A lysine jutting from a helix marks the site on this target, an IS1 family transposase from Bacteroidota (possibly a single domain of it). The binder is a 122-residue nanobody. All structures and binding outcomes here are computed, not measured.

Target sequence: MKSVDSVKNCSLCNGKVVKYGFSKAKKQRFKCKNCSKTQVQNYQYSAYLKETNAKIIVFVKEGLGIRSISRILKISTNTLLKRIIKISNCIVEPELENQKTYEVDELCTFVNQKNKRIWVVYAFERESKKIVSFNVGSRSNLTLKPVIKRLLNVNPLAIFTDKLKNYRSMITKKLHKTNRFGTNHIERFNLTLRTHIKRLNRKTICFSKSEVFLVAILRIYFWTTLPFFY

Starting binder: QVQLQESGGGLVQPGGSLRLSCAASGYTSDLYMDNWVRQAPGEGREWVSGIFNGDGSIYYADSVKGRFTIARDNVKNTLYLLMDSLKSDDTAVYYCARYDLYPGGIPLRSYWGQGTQVTVSS

Here is the predicted structure of the unmutated complex.
């Protein structure tokens, strides 16, 4: 760590600094001779680069696991997880257009902290070929309803689902289609999504925030570019 | 707008070698990553290798490290994937993809080629 080991000036007043012991992380601390402010050497140099965040987005979208991304980019797992959540919070959700046709499906995965199954419900818009809404939770109306309600608010032409009983209670017969091949597009999308989620879950290090992290990954996965899934 | 065209796929025996090419044309931003991504029958897509034009960093998936080499010819605007020691598990359609990294990289725009088939069978 050549250049980051030499703090030359105070970050507050630009005055001269002197060595002043070590931080908990065994980094050299410095004390300003002018204002007495203490500071540590800049430890996060590589993690602050905008290029690093762009690479994180690429590797998340390509379905690499957390340990692989951390190793490839040479950043700590904790830094990577914090960056993923920060990136996901900057993502703008797509706006839904009127008079469109949608497919809705579910994917089962699990949250390792409790070895508990978790469901991802998501909606695919046929013309744009984009995922336009999703929710994460149990296999219940609580998880399904927010996705379906958002579609109903934009006067859809049709909503294709499987024959799960819960959908019939939420979608008027006029809009609801359940024919055998009505969700073919979302099923092809599922192949890639399952593969990538499986890699993510296989060797995850921190499970205490797995649902929040899953949501963050899905926001990056669905909404940073137009996906190409053929 | 970027256009990508792959070539070089084919049938090869296990242990053999192939070189894939991807010709790029059109305008892109100053910051992008060029990638090879593959998809086996009945499977989701798997990222294989990438090269970042900023610092020239090269990355490989664990499944191909040591066997595949990514390279870029800036004069010809062509991306290559040299595949050695091929296995049946390498059978897939291989896609060339460019991820255009706007300022800050959000949103990420991607451009994809049509794909080229690689088949490894005895």
């Amino acid at each position: 760590m050549k250049s980051v080991d030499s703090v030359k000036n105070c970050s507050l007043c630009n005055g001269k600094v002197v060595k002043y012991g070590f931080s908990k992380a065994k980094k050299q601390r410095f004390k300003c001779k002018n204002c007495s402010k203490t500071q540590v050497q800049n430890y996060q140099y590589s993690a602050y680069l905008k290029e690093t965040n762009a690479k994180i987005i690429v590797f998340v979208k390509e379905g690499l696991g957390i340990r692989s991304i951390s190793r490839i980019l040479k950043i700590s797992t904790n830094t990577l997880l914090k960056r993923i959540i920060k990136i996901s919070n900057c993502i703008v959700e797509p706006e839904l257009e009127n008079q469109k046709t949608y497919e809705v499906d579910e994917l089962c995965t699990f949250v390792n902290q409790k070895n508990k199954r978790i469901w991802v419900v998501y909606a695919f818009e046929r013309e744009s070929k984009k995922i336009v809404s999703f929710n994460v939770g149990s296999r219940s109306n609580l998880t399904l309803k927010p996705v379906i309600k958002r579609l109903l608010n934009v006067n859809p032409l049709a909503i294709f689902t499987d024959k799960l009983k819960n959908y019939r209670s939420m979608i008027t017969k006029k809009l609801h289609k359940t024919n055998r091949f009505g969700t073919n597009h979302i099923e092809r999308f599922n192949l890639t999504l399952r593969t990538h989620i499986k890699r993510l879950n296989r060797k995850t290090i921190c499970f205490s925030k797995s649902e929040v992290f899953l949501v963050a990954i899905l926001r990056i996965y669905f909404w940073t570019t137009l996906p190409f899934f053929y | 707008q970027v256009q990508l065209q792959e070539s070089g796929g084919g049938l090869v025996q296990p242990g053999g070698s192939l070189r894939l090419s991807c010709a790029a044309s059109g305008y892109t931003s100053d910051l992008y990553m060029d990638n090879w991504v593959r998809q086996a029958p009945g499977e989701g897509r798997e990222w294989v290798s990438g090269i970042f034009n900023g610092d020239g960093s090269i990355y490989y998936a664990d499944s191909v490290k040591g066997r595949f080499t990514i390279a870029r010819d800036n004069v010809k605007n062509t991306l290559y994937l040299l595949m050695d020691s091929l296995k049946s598990d390498d059978t897939a359609v291989y896609y060339c993809a460019r991820y255009d990294l706007y300022p800050g990289g959000i949103p990420l725009r991607s451009y994809w080629g049509q794909g080229t088939q690689v088949t490894v069978s005895s």

Numbering runs sequentially along each chain, not by an antibody scheme, which makes that lysine target Lys55. Each candidate is built from and compared with the incumbent, the best design so far.

What is the expected binding outcome of p.Asp55Ala in CDR2 with p.Tyr99Arg in CDR3?

Result: Probably diminished binding, so the incumbent stays. Binder Asp55 forms a salt bridge with target Lys55, while binder Tyr99 rests against target Val58 and Glu62 and hydrogen-bonds to the latter. The candidate has no reliable pose, but losing the acid, the ring or both could explain the decline.

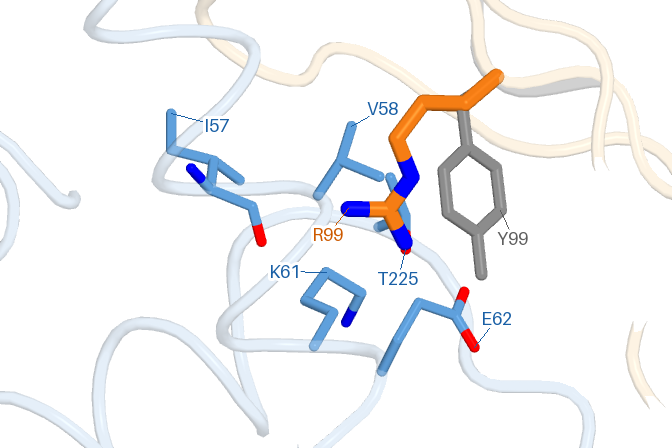
The p.Tyr99Arg edit overlaid on the earlier pose, old side chain gray and new orange, with target Ile57, Val58, Lys61 and Glu62 in blue. Each close-up shows one of several predicted models, with close polar atoms joined by dashes; the description keeps to bonds found in a majority of the models.

Would you expect p.Met33Ile in CDR1 with p.Tyr59Met in CDR2 to help this binder engage the target?

Result: No, the pair is predicted to hinder engagement. Binder Met33 only grazes the target, whereas Tyr59 hydrogen-bonds to target Lys55 and lies against it, Phe59 and Ile72. The new contacts are uncertain. Methionine lacks tyrosine's ring and hydroxyl, a plausible cost, though either edit could be responsible.

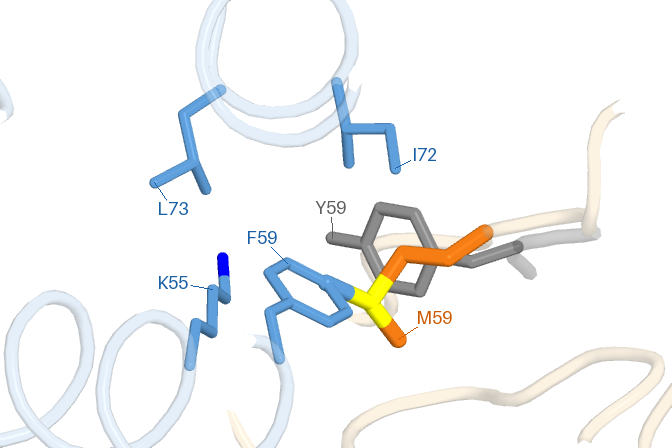
The p.Tyr59Met edit with target Lys55, Phe59, Ile72 and Leu73.

Does p.Phe52Lys in CDR2 with p.Leu101Phe in CDR3 help or hurt?

Result: It hurts predicted binding. Binder Phe52 sits against target Glu51 and Lys55, and binder Leu101 against target Ala54. No dependable pose emerges for the candidate. A positive charge beside target Lys55 may be unwelcome, but the edits cannot be judged separately.

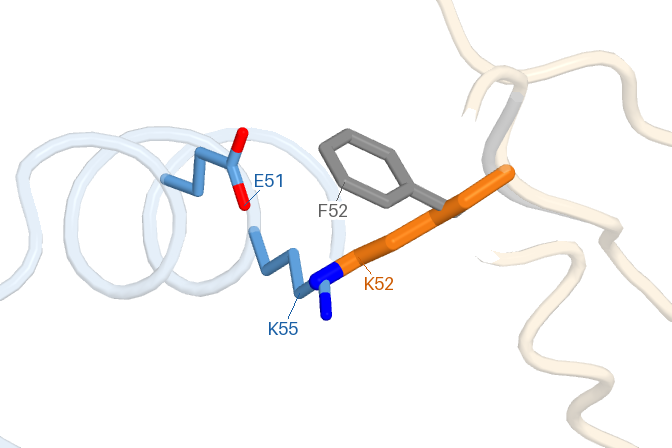
The p.Phe52Lys edit overlaid on the earlier pose, with target Glu51 and Lys55.

What is the verdict on p.Pro103Ser in CDR3?

Result: Predicted to be beneficial, and this becomes the incumbent. Proline makes no lasting contact, and serine merely brushes target Lys50, while binder Leu108 loses its backbone hydrogen bond to target Thr225. These contacts do not explain the gain. Removing proline's backbone constraint may let the loop settle better.

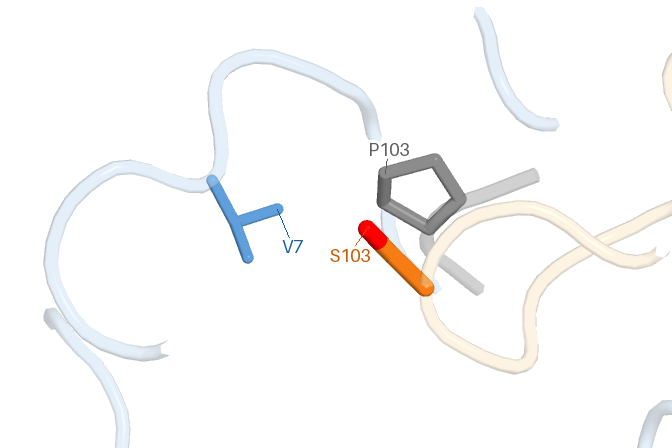
The p.Pro103Ser edit, with the old binder overlaid on the new pose and target Val7 drawn.

What consequence do p.Pro107Phe and p.Arg109Ile, both in CDR3, have for binding?

Result: Modelled binding becomes stronger, and both edits carry forward. Binder Pro107 leans on target Ile57, whereas phenylalanine lightly touches target Cys13, Trp223 and Thr224. Binder position 109 gives up a faint contact with target Thr225. Between them, binder Leu108 gains packing on Thr225 and a main-chain hydrogen bond with Thr224, so the benefit may come from reseating the loop.

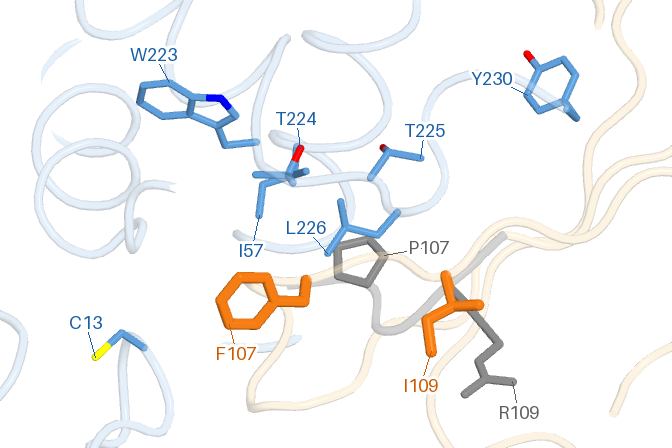
The p.Pro107Phe and p.Arg109Ile edits with target Cys13, Ile57, Trp223, Thr224 and Thr225.

What binding outcome is expected from p.Leu31Phe in CDR1 with p.Asp55Asn?

Result: Probably diminished binding, so neither is kept. Binder Leu31 grazes target Glu51, while phenylalanine packs against Glu51 and Ala54. Binder Asn55 replaces a like-charge approach to Glu51 with a hydrogen bond, but forfeits the salt bridge to target Lys55. Binder Phe52 also loses its packing on Glu51. These losses seem to outweigh the gains.

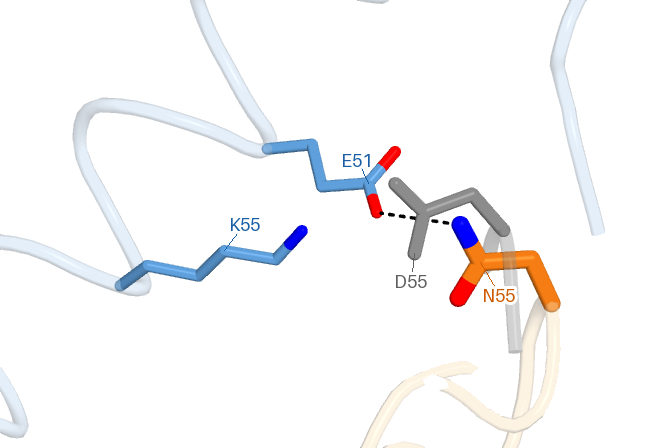
The p.Asp55Asn edit with target Glu51 and Lys55.

Would you expect p.Phe52Lys with p.Ser103Val to help engagement?

Result: No, they are expected to hinder it greatly. In the incumbent, Phe52 covers target Glu51, Ala54 and Lys55, and binder Ser103 skims target Asn14. This candidate cannot be placed reliably. Both candidates carrying Lys52 fare poorly, which casts suspicion on that edit without isolating it.

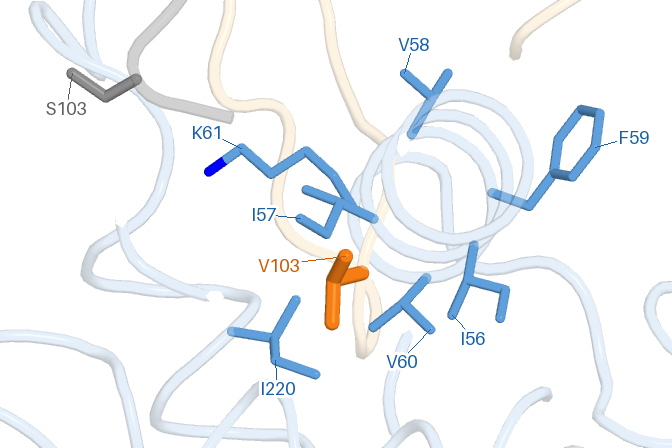
The p.Ser103Val edit overlaid on the earlier pose, with target Ile56 through Lys61 and Ile220.

Does p.Tyr59Trp with the CDR3 edit p.Ser110Gln help or hurt?

Result: It hurts predicted binding badly. Tryptophan keeps tyrosine's packing on target Lys55, Phe59 and Ile72 but loses the hydrogen bond to Lys55. Where binder Ser110 hardly reaches the target, glutamine hydrogen-bonds to target Thr225 and packs against it and Phe228. Binder Ser103 also gains a backbone hydrogen bond to target Asn14. Given these gains, the missing hydroxyl or added bulk may be the cause.

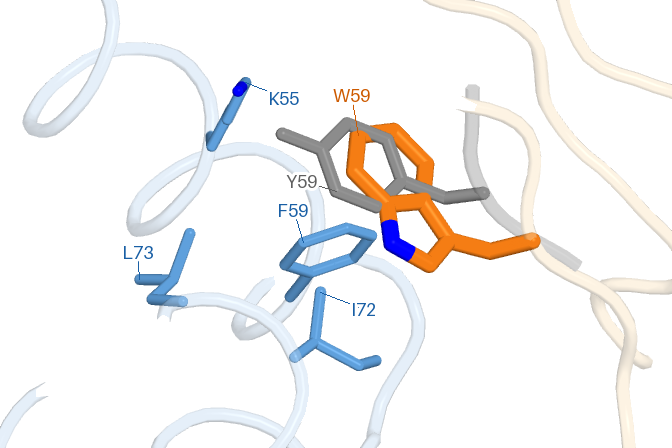
The p.Tyr59Trp edit with target Lys55, Phe59, Ile72 and Leu73.

What is the verdict on p.Leu31Tyr with p.Leu101Phe?

Result: Predicted to be highly beneficial, giving a new incumbent. Unlike the glancing leucine, binder Tyr31 packs against target Lys50 and Glu51 and hydrogen-bonds to their backbone. Binder Phe101 extends leucine's contact with target Ala54 to Ile57 and Val58, and binder Leu108 gains packing on target Lys61. The rings probably cover this helix more fully, though their separate shares are unknown.

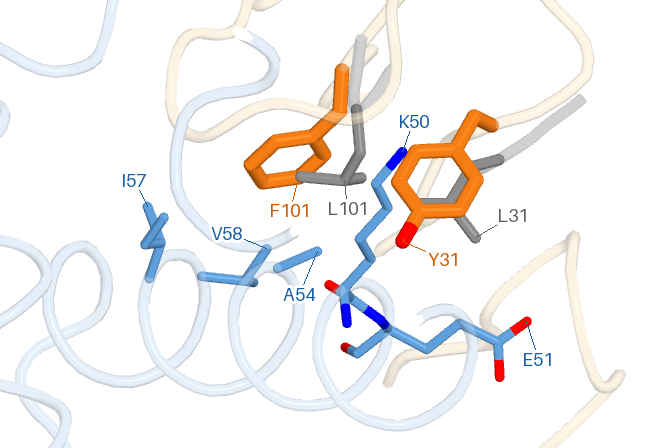
The p.Leu31Tyr and p.Leu101Phe edits with target Lys50, Glu51, Ala54, Ile57 and Val58.

What consequence does p.Tyr31Gly have for binding?

Result: Computed binding becomes weaker. Glycine loses the packing and hydrogen bonds at target Lys50 and Glu51. Binder Phe101 also slips off target Ile57, and binder Leu108 shifts from target Lys61 to Ile57. This lone edit indicates that the tyrosine contributes, perhaps partly by steadying CDR3.

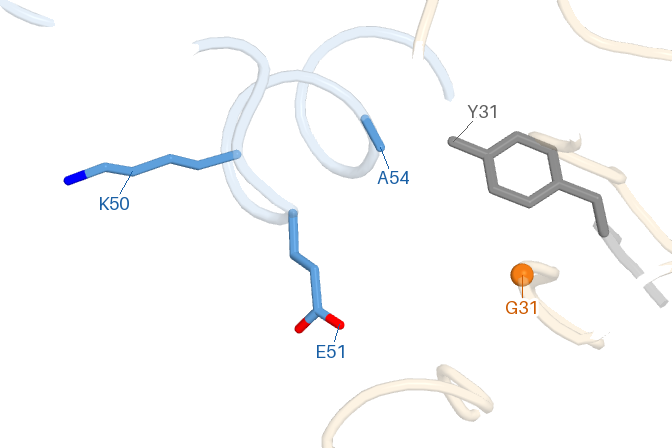
The p.Tyr31Gly edit with target Lys50, Glu51 and Ala54.

What is the expected binding outcome of p.Ile106Phe in CDR3?

Result: Probably much diminished binding. Binder Ile106 nestles among target Leu12, Cys13, Ile57, Ile87 and Cys90. Phenylalanine retains only Ile87 and Cys90, and binder Phe101 loses target Ile57. A broad, rigid ring apparently fits this hydrophobic pocket poorly.

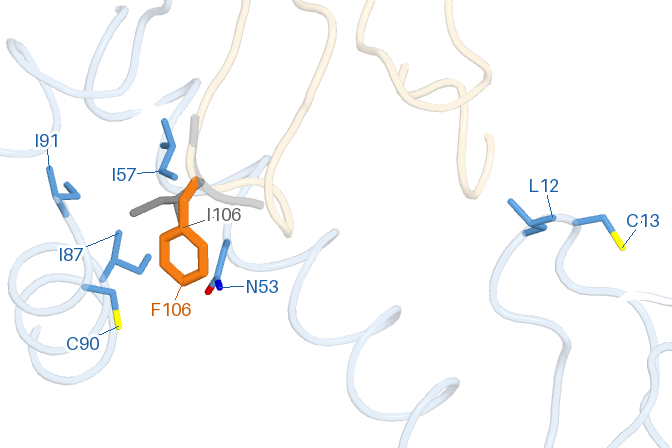
The p.Ile106Phe edit with target Leu12, Cys13, Ile57, Ile87 and Cys90.

Would you expect p.Gly105Leu with p.Ile106Leu, neighbours in CDR3, to help engagement?

Result: No, they are predicted to hinder it. Binder Gly105 brushes target Leu12, Cys13 and Asn14, whereas Leu105 lies on target Lys50 and Ala54. Binder Leu106 keeps only target Cys90 from isoleucine's pocket and adds Ile91. Binder Phe101 and Phe107 lose target Ile57 and Thr224 respectively, suggesting a displaced loop.

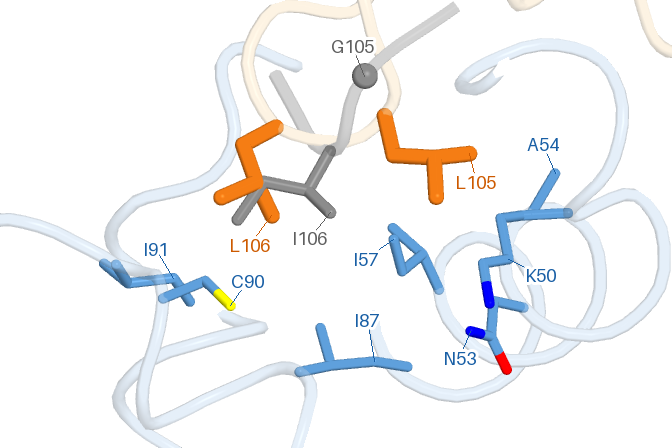
The p.Gly105Leu and p.Ile106Leu edits with target Lys50, Ala54, Ile57, Cys90 and Ile91.

Does p.Tyr31Leu with p.Phe107His help or hurt?

Result: Neither, by prediction, and the incumbent stays. Leucine loses tyrosine's hydrogen bonds and only grazes target Lys50 and Glu51. Binder Phe107 rests on target Thr224 and Leu226, while histidine packs against target Ile91, Val92 and Leu226 and hydrogen-bonds to the backbone of Val92 and Trp223. Binder Arg45 loses a backbone hydrogen bond to target Thr192. Gains and losses may roughly cancel.

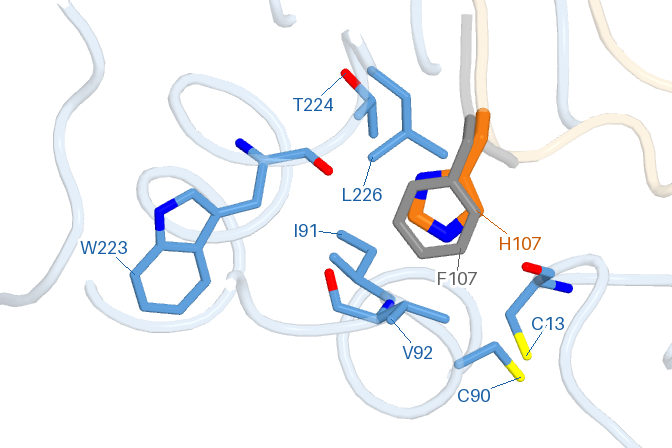
The p.Phe107His edit with target Ile91, Val92, Trp223, Thr224 and Leu226.

What is the verdict on p.Gly104Lys in CDR3?

Result: Predicted to be about neutral, so it is not kept. Glycine scarcely meets target Lys50, whereas lysine packs against target Tyr48 and forms a main-chain hydrogen bond with target Leu49. The contacts do not explain why no benefit follows.

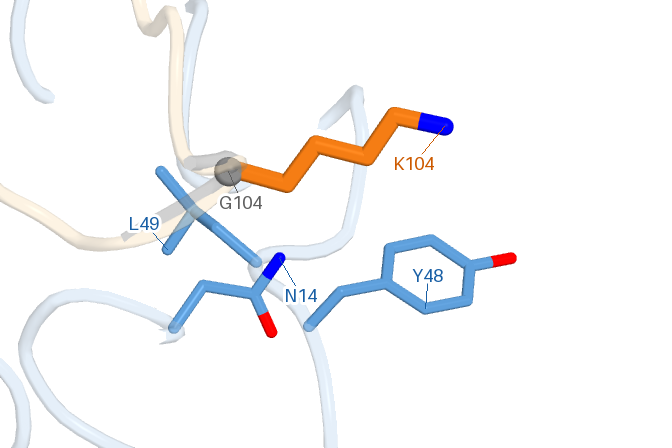
The p.Gly104Lys edit with target Asn14, Tyr48 and Leu49.

The best design overall carries p.Leu31Tyr, p.Leu101Phe, p.Pro103Ser, p.Pro107Phe and p.Arg109Ile. It is predicted to bind far better than the start, with a confidently modelled interface.

Final binder: QVQLQESGGGLVQPGGSLRLSCAASGYTSDYYMDNWVRQAPGEGREWVSGIFNGDGSIYYADSVKGRFTIARDNVKNTLYLLMDSLKSDDTAVYYCARYDFYSGGIFLISYWGQGTQVTVSS

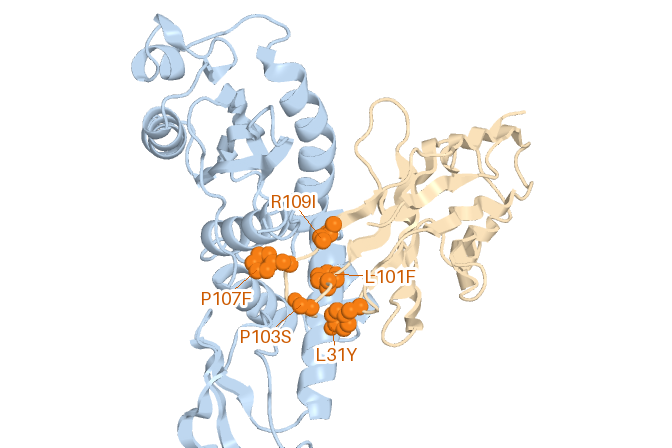
The whole final complex, target pale blue and binder pale orange, with side chains that differ from the start as orange spheres.

Along the target helix from Lys50 to Glu62, the predictions favor aromatic binder residues: Phe52 and Phe101 for packing, and Tyr31, Tyr59 and Tyr99 for packing plus hydrogen bonds. They also favor an acid at binder position 55, facing target Lys55. The binder framework's Arg45, Trp47 and Asp62, never varied, add packing and salt bridges.

In CDR3, the predictions favor isoleucine at 106 for the hydrophobic pocket, serine over proline at 103, and a loop that lays Leu108 along the target backbone near Thr224. Position 107 appears to accept phenylalanine or histidine. They disfavor glycine at binder position 31 and phenylalanine at 106 and, on the evidence of paired edits only, lysine at 52, leucines at 105 and 106, and replacing Asp55, Tyr59 or Tyr99.